# Substitutions in a minibinder against an IstB-like ATP-binding protein

The target is an IstB-like ATP-binding domain-containing protein from Bacillota, possibly a single domain of it. The modelled site spans strands and loops near its N-terminus, an arginine-rich helical stretch and helices later in the chain.

Target sequence: MIKVNGFTTDEEKHYDCPICKDLEYIIEGNRARDCKCREAKNYQRILVRSGISKAFQQKSFSNFSLKGKSKVLIAAKEMAENYVKNFHDIKKNKHHSVAFLGQVGSGKTHLSIAIANDLMKENVGVLYMQYREAMTGLKQNIMDEAYYQNEIAKYKTATVLLIDDLYKGKISPTDHNIMFEIINYRYLKGAPVIISSEYRVEELLAFDEAIGSRMIEMCRGRIIEFEGIDLNHRLAL

Starting minibinder, 69 residues: NHLSPKKYDILMNMIKDVKEDGKIDLEKHQLKKVNFTYDDLLIMKKYFDDYGFTESFGDFLHYYLAVKQ

Modelled complex:
Amino acid sequence: MIKVNGFTTDEEKHYDCPICKDLEYIIEGNRARDCKCREAKNYQRILVRSGISKAFQQKSFSNFSLKGKSKVLIAAKEMAENYVKNFHDIKKNKHHSVAFLGQVGSGKTHLSIAIANDLMKENVGVLYMQYREAMTGLKQNIMDEAYYQNEIAKYKTATVLLIDDLYKGKISPTDHNIMFEIINYRYLKGAPVIISSEYRVEELLAFDEAIGSRMIEMCRGRIIEFEGIDLNHRLAL
Amino acid sequence: NHLSPKKYDILMNMIKDVKEDGKIDLEKHQLKKVNFTYDDLLIMKKYFDDYGFTESFGDFLHYYLAVKQ
């Protein structure tokens, strides 16, 4: 045995918050209250677990382009801002969700992500679901029951689920089953969804009436259908 | 630094509740009969956080403290 000349290292247990030792709660008899560290730590966890890329984390209402002051873009931004402002009350309503539908490149994803980013700053958990990637991942592992159930549970139980590019790509019978399991669970639990899709209400219903009717009911009063400014000849005056 | 096998089973059953139902069925787990140490609570907190069920840990803690007395 060789002794390192007079130096030993003590293992110390390291806590980010010395007040609660990272419990994030202060226990006072038969009650607990939030430790002051909980809000900031919770936001960091929410942000990491959201699956939202660093590039998407930069999307906000303040940097959303109105593209020549389109009435649809202005209305969509205002609805999205009001949704965040009133989220605490809206989430208790049977109509607790939002949908941005229609023309590609119209700002649907930007507004969806801006809502998510603002909700997460208020310590509301949001899970980002890129629709096609999620369907592919679930289907590739459908025979591994433990893995499949663990993964689909994330989409079912997330506080808020952001479904980006709903129905993008080819839709299979398995896609219908997976989406029904997710949407029906969230519908029955009153769990909010934020939906972006290139498809409109009629197309969502045509793809799957059971899923579509539930999503439309959840989003009632908060569905925006976009038309491109250059292709919006029906509204030009 | 580790949960007993009994406490670990209770923890994982609570995690299962959240996966299946979005919340813990708190009365099912007979939590009044269990003595969680502060170190147990820290370990359980980490598990809930790692699963993304941070709010569910709060629900468990508030309930446990109320029923444990």
């Amino acid at each position: 045995m060789i002794k390192v000349n007079g130096f030993t290292t003590d293992e110390e247990k390291h806590y980010d918050c010395p007040i609660c030792k990272d419990l994030e709660y202060i226990i006072e008899g038969n009650r607990a209250r939030d430790c002051k560290c909980r809000e900031a730590k919770n936001y960091q966890r929410i942000l990491v677990r959201s699956g939202i890329s660093k590039a998407f984390q930069q999307k906000s209402f303040s940097n959303f382009s109105l593209k020549g002051k389109s009435k649809v873009l202005i209305a969509a931004k205002e609805m999205a801002e009001n949704y965040v402002k009133n989220f605490h009350d809206i989430k208790k309503n049977k109509h607790h969700s939002v949908a941005f539908l229609g023309q590609v490149g119209s700002g649907k994803t930007h507004l969806s992500i801006a809502i998510a980013n603002d909700l997460m700053k208020e310590n509301v958990g949001v899970l980002y679901m890129q629709y096609r990637e999620a369907m592919t991942g679930l289907k590739q592992n459908i025979m591994d029951e433990a893995y499949y159930q663990n993964e689909i549970a994330k989409y079912k139980t997330a506080t808020v689920l952001l479904i980006d590019d709903l129905y993008k790509g080819k839709i299979s019978p398995t896609d219908h089953n997976i989406m029904f399991e997710i949407i029906n669970y969230r519908y029955l639990k009153g769990a909010p969804v934020i939906i972006s899709s290139e498809y409109r209400v009629e197309e969502l219903l045509a793809f799957d009436e059971a899923i579509g009717s539930r999503m439309i009911e959840m989003c009632r009063g908060r569905i925006i259908e976009f038309e491109g400014i250059d292709l919006n000849h029906r509204l030009a005056l | 630094n580790h949960l007993s096998p009994k406490k670990y089973d209770i923890l994982m059953n609570m995690i299962k509740d959240v996966k299946e139902d979005g919340k813990i069925d708190l009365e099912k787990h007979q939590l009044k009969k269990v003595n969680f140490t502060y170190d147990d609570l820290l370990i359980m907190k980490k598990y809930f956080d790692d699963y993304g069920f941070t709010e569910s840990f709060g629900d468990f803690l508030h309930y446990y403290l109320a029923v444990k007395q």

All structures and binding effects here are computed estimates that only experiments could confirm. Substitutions always refer to the binder, and target residues are identified as such.

## 1. K19R+G52S+L61M

What does K19R+G52S+L61M do to the starting design?

Prediction: It ranks about the same. In helix 1, R19 gives up lysine's hydrogen bond to target N150 and most of its contact with target A153. Loop residue S52 and nearby T54 gain hydrogen bonds to target R49, while M61 in helix 3 trades target Y25 and A32 for I27. Gains and losses may cancel.

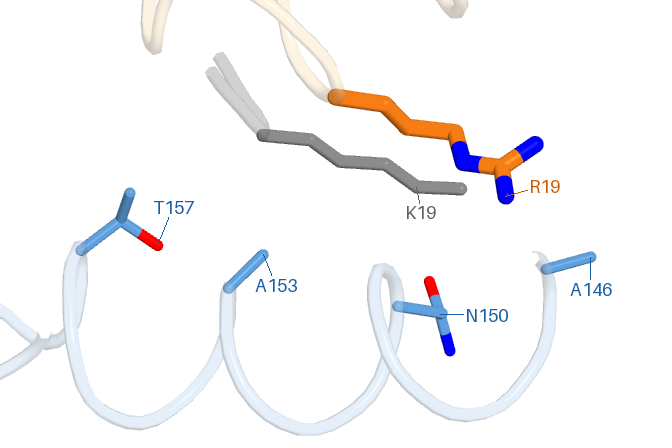
K19R beside target N150 and A153, with the old side chain gray, the new one orange and target residues blue. These views use one predicted model apiece and draw its polar contacts as dashes; the text goes by what most predictions agree on, which may be fewer bonds.

## 2. K19M

How does K19M fare alone?

Prediction: It comes out level with the start. Methionine still rests against target A153 but loses the hydrogen bond to target N150, suggesting that this bond adds little.

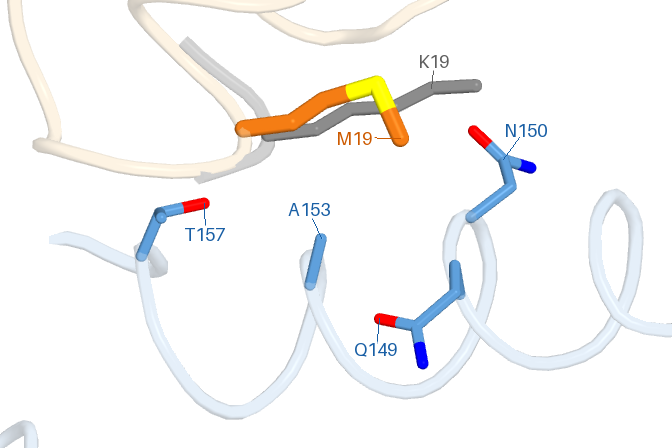
K19M with target Q149, N150, A153 and T157.

## 3. L41F

What follows from L41F in helix 2?

Prediction: The ranking hardly moves. Leucine only grazes target L23 and I27, whereas the larger ring settles against I27. Elsewhere, binder K19 loses its contacts with target N150 and A153.

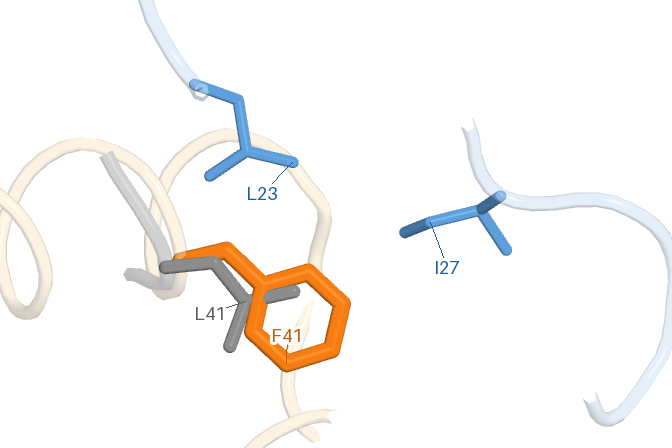
L41F near target L23 and I27.

## 4. D21N+H62K+A66S

Where does D21N+H62K+A66S rank?

Prediction: The mutant roughly ties with the start. Binder position 21 loses its backbone hydrogen bond to target Y185, K62 loosens the contact with target A32, and S66, like alanine, only skims target N30. Binder K19 also disengages, so these losses appear tolerable.

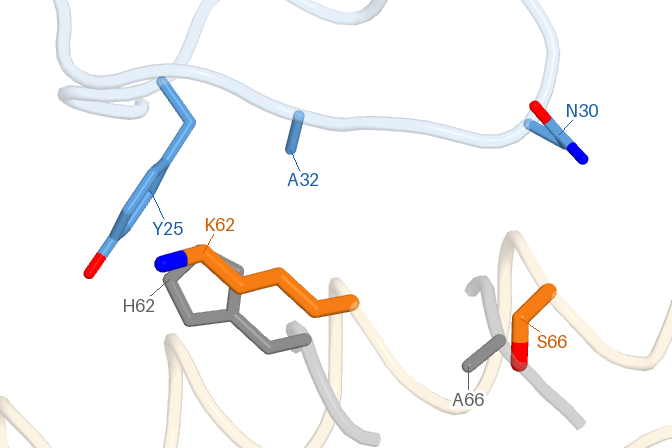
H62K+A66S with target Y25, N30 and A32.

## 5. F57I

What is the effect of F57I in helix 3?

Prediction: It is computed to be neutral. Phenylalanine touches target L23 and Y25, while the smaller isoleucine keeps only Y25. Among other shifts, binder L61 moves from target A32 to L23, possibly compensating.

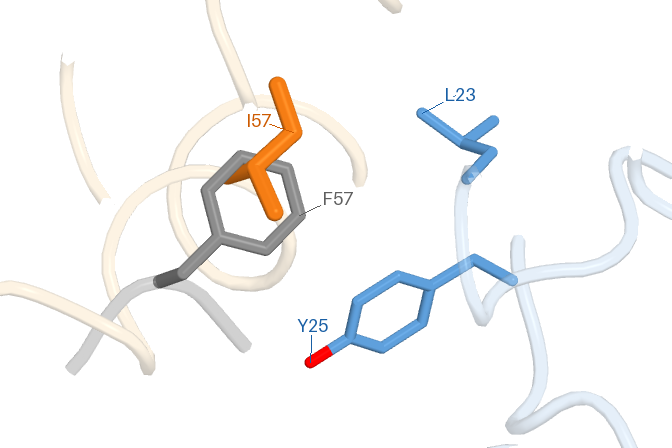
F57I beside target L23 and Y25.

## 6. K45F+T54S+L61I

How does K45F+T54S+L61I compare?

Prediction: It lands about even with the start. Binder F45 in helix 2 lies against target E24 but cannot form lysine's salt bridge, and leaves target L23. In helix 3, S54 keeps a hydroxyl and the hydrogen bond to target R45, while I61 retains target Y25 and exchanges A32 for I27.

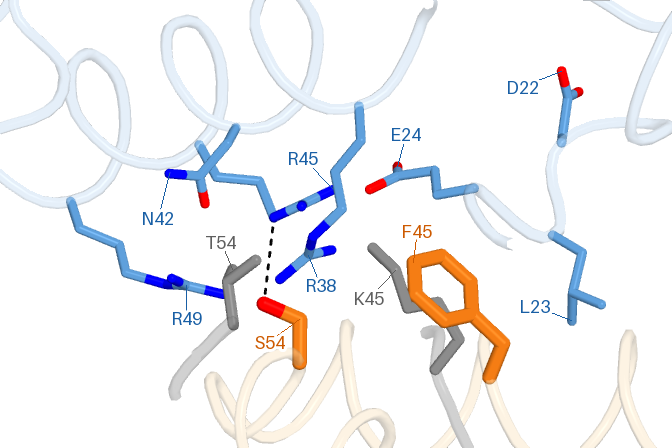
K45F+T54S with target L23, E24 and R45.

## 7. K19M+F53Y+T54S

What happens with K19M+F53Y+T54S?

Prediction: It ranks better and becomes the best design so far, carrying all three substitutions forward. M19 stays on target A153 without the bond to target N150. Loop residue Y53 only brushes target T157, as phenylalanine does, and S54 preserves the hydrogen bond to target R45. These contacts do not explain the gain, and no single substitution can be credited.

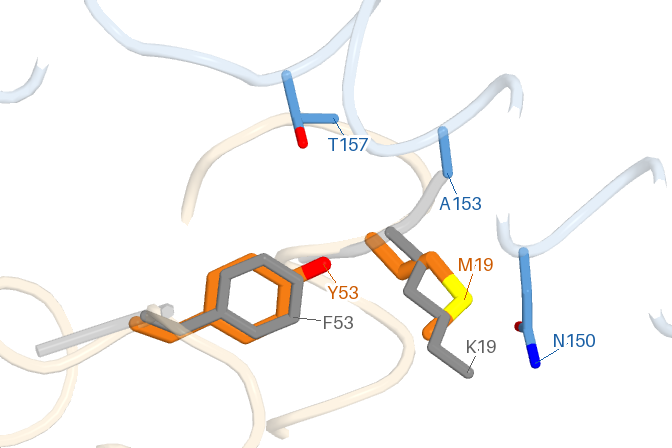
K19M+F53Y near target N150, A153 and T157.

## 8. Y53F

What does the reversal Y53F do?

Prediction: It ranks alongside the best design so far, which keeps Y53. Either ring makes only glancing contact with target T157, and binder Y38 shifts from target I27 toward V4 and N5. The hydroxyl at position 53 seems unnecessary for the preceding gain.

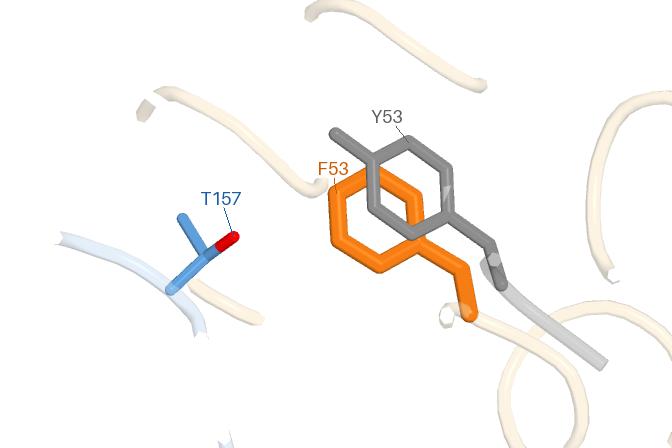
Y53F beside target T157.

## 9. H62K

How does H62K fare by itself?

Prediction: It is expected neither to help nor to hurt. Histidine in helix 3 sits against target A32, whereas lysine only skims target Y25, A32 and D34, forming no salt bridge. Binder Q69 also leaves target N30.

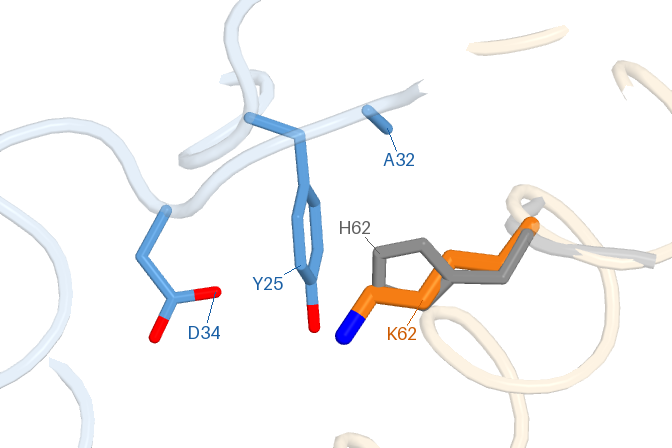
H62K with target Y25, A32 and D34.

## 10. E55D

What comes of E55D, which shortens an acidic side chain in helix 3?

Prediction: It comes out ahead and joins the best design so far. Both glutamate and aspartate form a salt bridge with target R38. The shorter chain may hold that pairing with less loss of flexibility, although the contacts alone do not explain the difference.

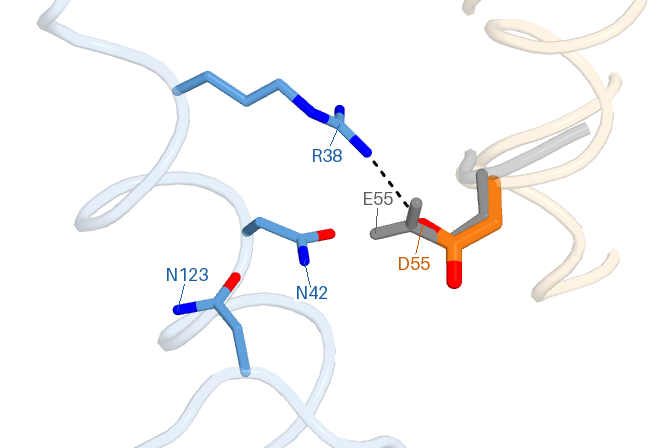
E55D near target R38, N42 and N123.

## 11. H62K

How does H62K behave with D55 in place?

Prediction: Again it makes little difference, and H62 stays. This time lysine keeps the contact with target A32, and binder Y53 gains a hydrogen bond to target T157 without lifting the ranking.

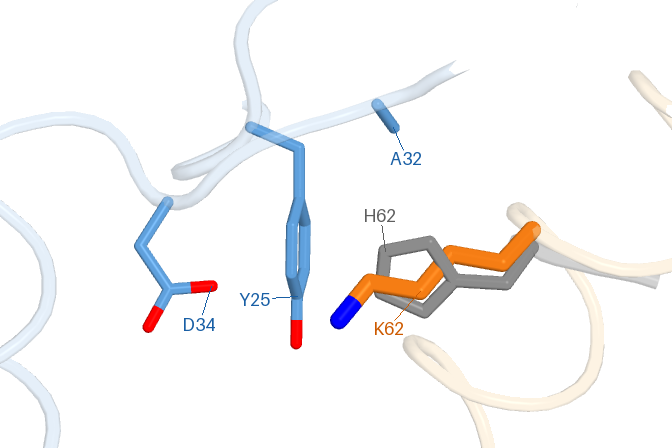
H62K beside target Y25, A32 and D34.

## 12. G58L+H62I+Q69A

Where does G58L+H62I+Q69A land?

Prediction: It ranks worse and is not kept. L58 in helix 3 adds packing against target Y25, but I62 loosens from target A32 and terminal A69 leaves target N30. Binder Y38, S54 and D55 also lose their links to target I27, R45 and R38, respectively. Bulk in place of glycine may displace the helix, though no mutant isolates this.

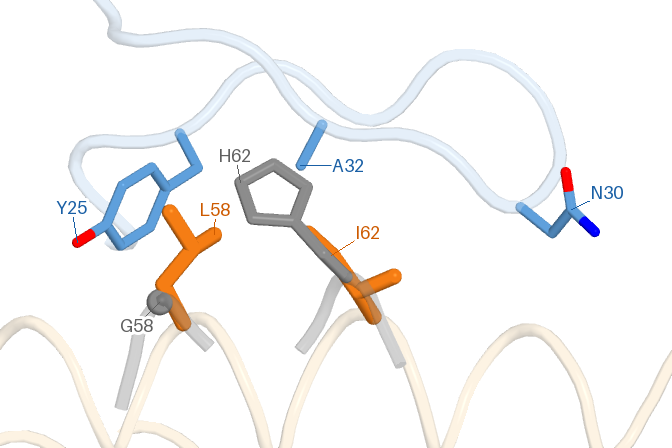
G58L+H62I with target Y25, N30 and A32.

## 13. K33S

What does the loop substitution K33S do?

Prediction: The ranking is essentially unchanged, and K33 stays. Neither side chain has a lasting contact with the target, which may be why removing the positive charge matters little.

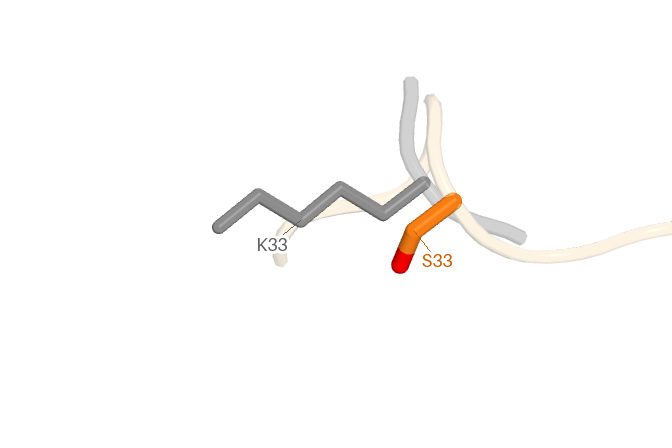
K33S, with no target residue close enough to draw.

## 14. G52Q+F57V+L65S

How does G52Q+F57V+L65S compare?

Prediction: It comes out far behind the best design so far. Q52 gains packing against target R49, but V57 loses target L23. In helix 3, the small, polar S65 keeps target N30 and R31 while giving up I27 and A32. Binder Y38 and L61 lose those two partners as well, I27 and A32 respectively. Thinner hydrophobic packing is a plausible cause, but the individual effects cannot be separated.

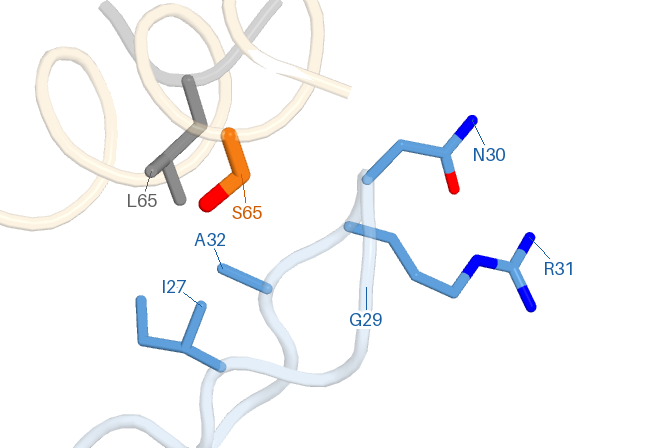
L65S near target I27, N30, R31 and A32.

## 15. Q30D

What is the effect of Q30D?

Prediction: It is computed to be neutral and is not carried forward. This binder loop position has no steady target contact before or after, so the added negative charge probably has little to act on.

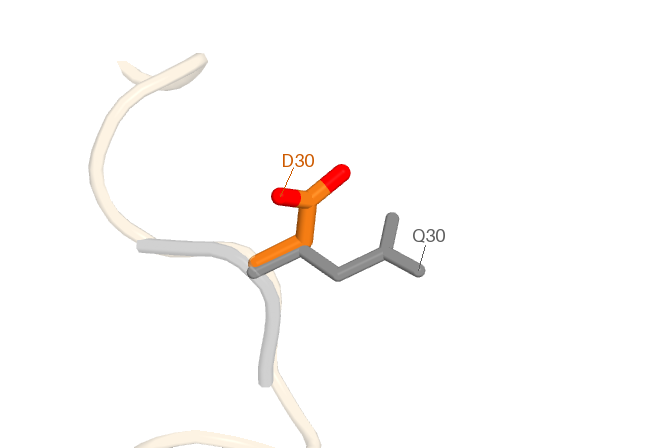
Q30D, with no target residue near enough to show.

## 16. M19T+D39Y+S54Q

What happens with M19T+D39Y+S54Q?

Prediction: It is computed to be strongly unfavorable. The shorter T19 loses target A153, and Y39 in helix 2 only grazes target K13, where aspartate has no steady contact. Q54 still touches target R45 but redirects its hydrogen bond to target N42. Other mutants lose the A153 contact without penalty, so that loss alone seems an unlikely cause. The redirected bond may matter, but it is not tested separately.

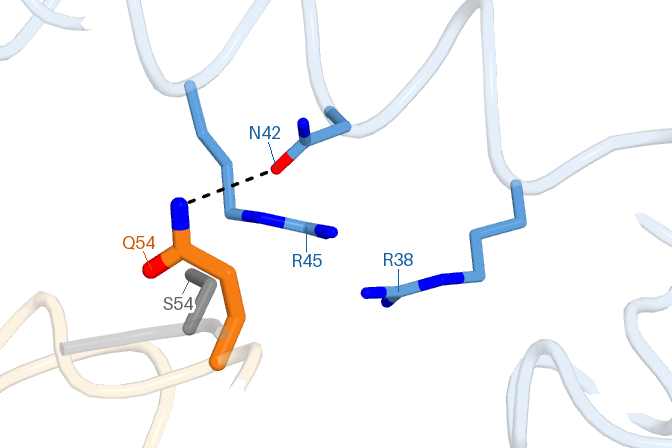
S54Q with target R38, N42 and R45.

## The overall best design

The best design carries K19M+F53Y+T54S+E55D. It ranks far better than the start, and its interface is predicted with confidence.

Final sequence: NHLSPKKYDILMNMIKDVMEDGKIDLEKHQLKKVNFTYDDLLIMKKYFDDYGYSDSFGDFLHYYLAVKQ

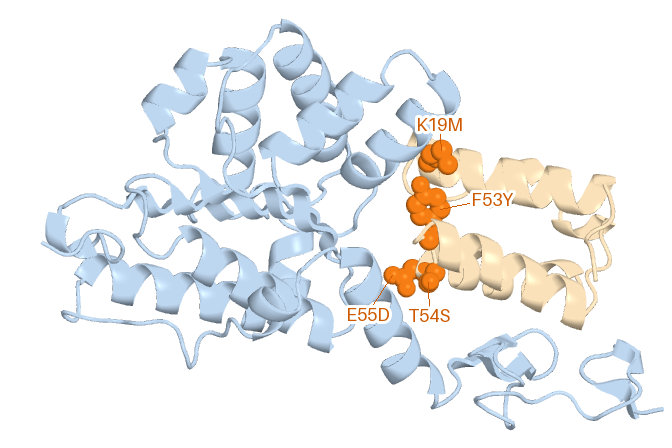
The final complex, with the target pale blue, the binder pale orange and side chains that differ from the start as orange spheres.

## What does this target want from a binder?

The predictions favor hydrophobic and aromatic cover over target L23, Y25, I27 and A32, supplied by binder Y38, L42, F57, L61 and L65. Some nonpolar exchanges at positions 57 and 61 are tolerated without bringing a gain.

Facing the target's arginines, they favor short polar and acidic side chains. Aspartate at binder position 55, paired with target R38, is the only substitution predicted to help on its own. Binder S54 and D49 engage target R45, and the backbone at positions 50 and 51 bonds to target R49. Binder M19 rests on target A153, though that contact appears dispensable, as does the salt bridge from binder K45 to target E24.

The predictions disfavor the combinations that add bulk at position 58, shrink positions 57 and 65 together, or put glutamine at 54. Each warning comes from a triple mutant, so it applies most firmly to the whole combination.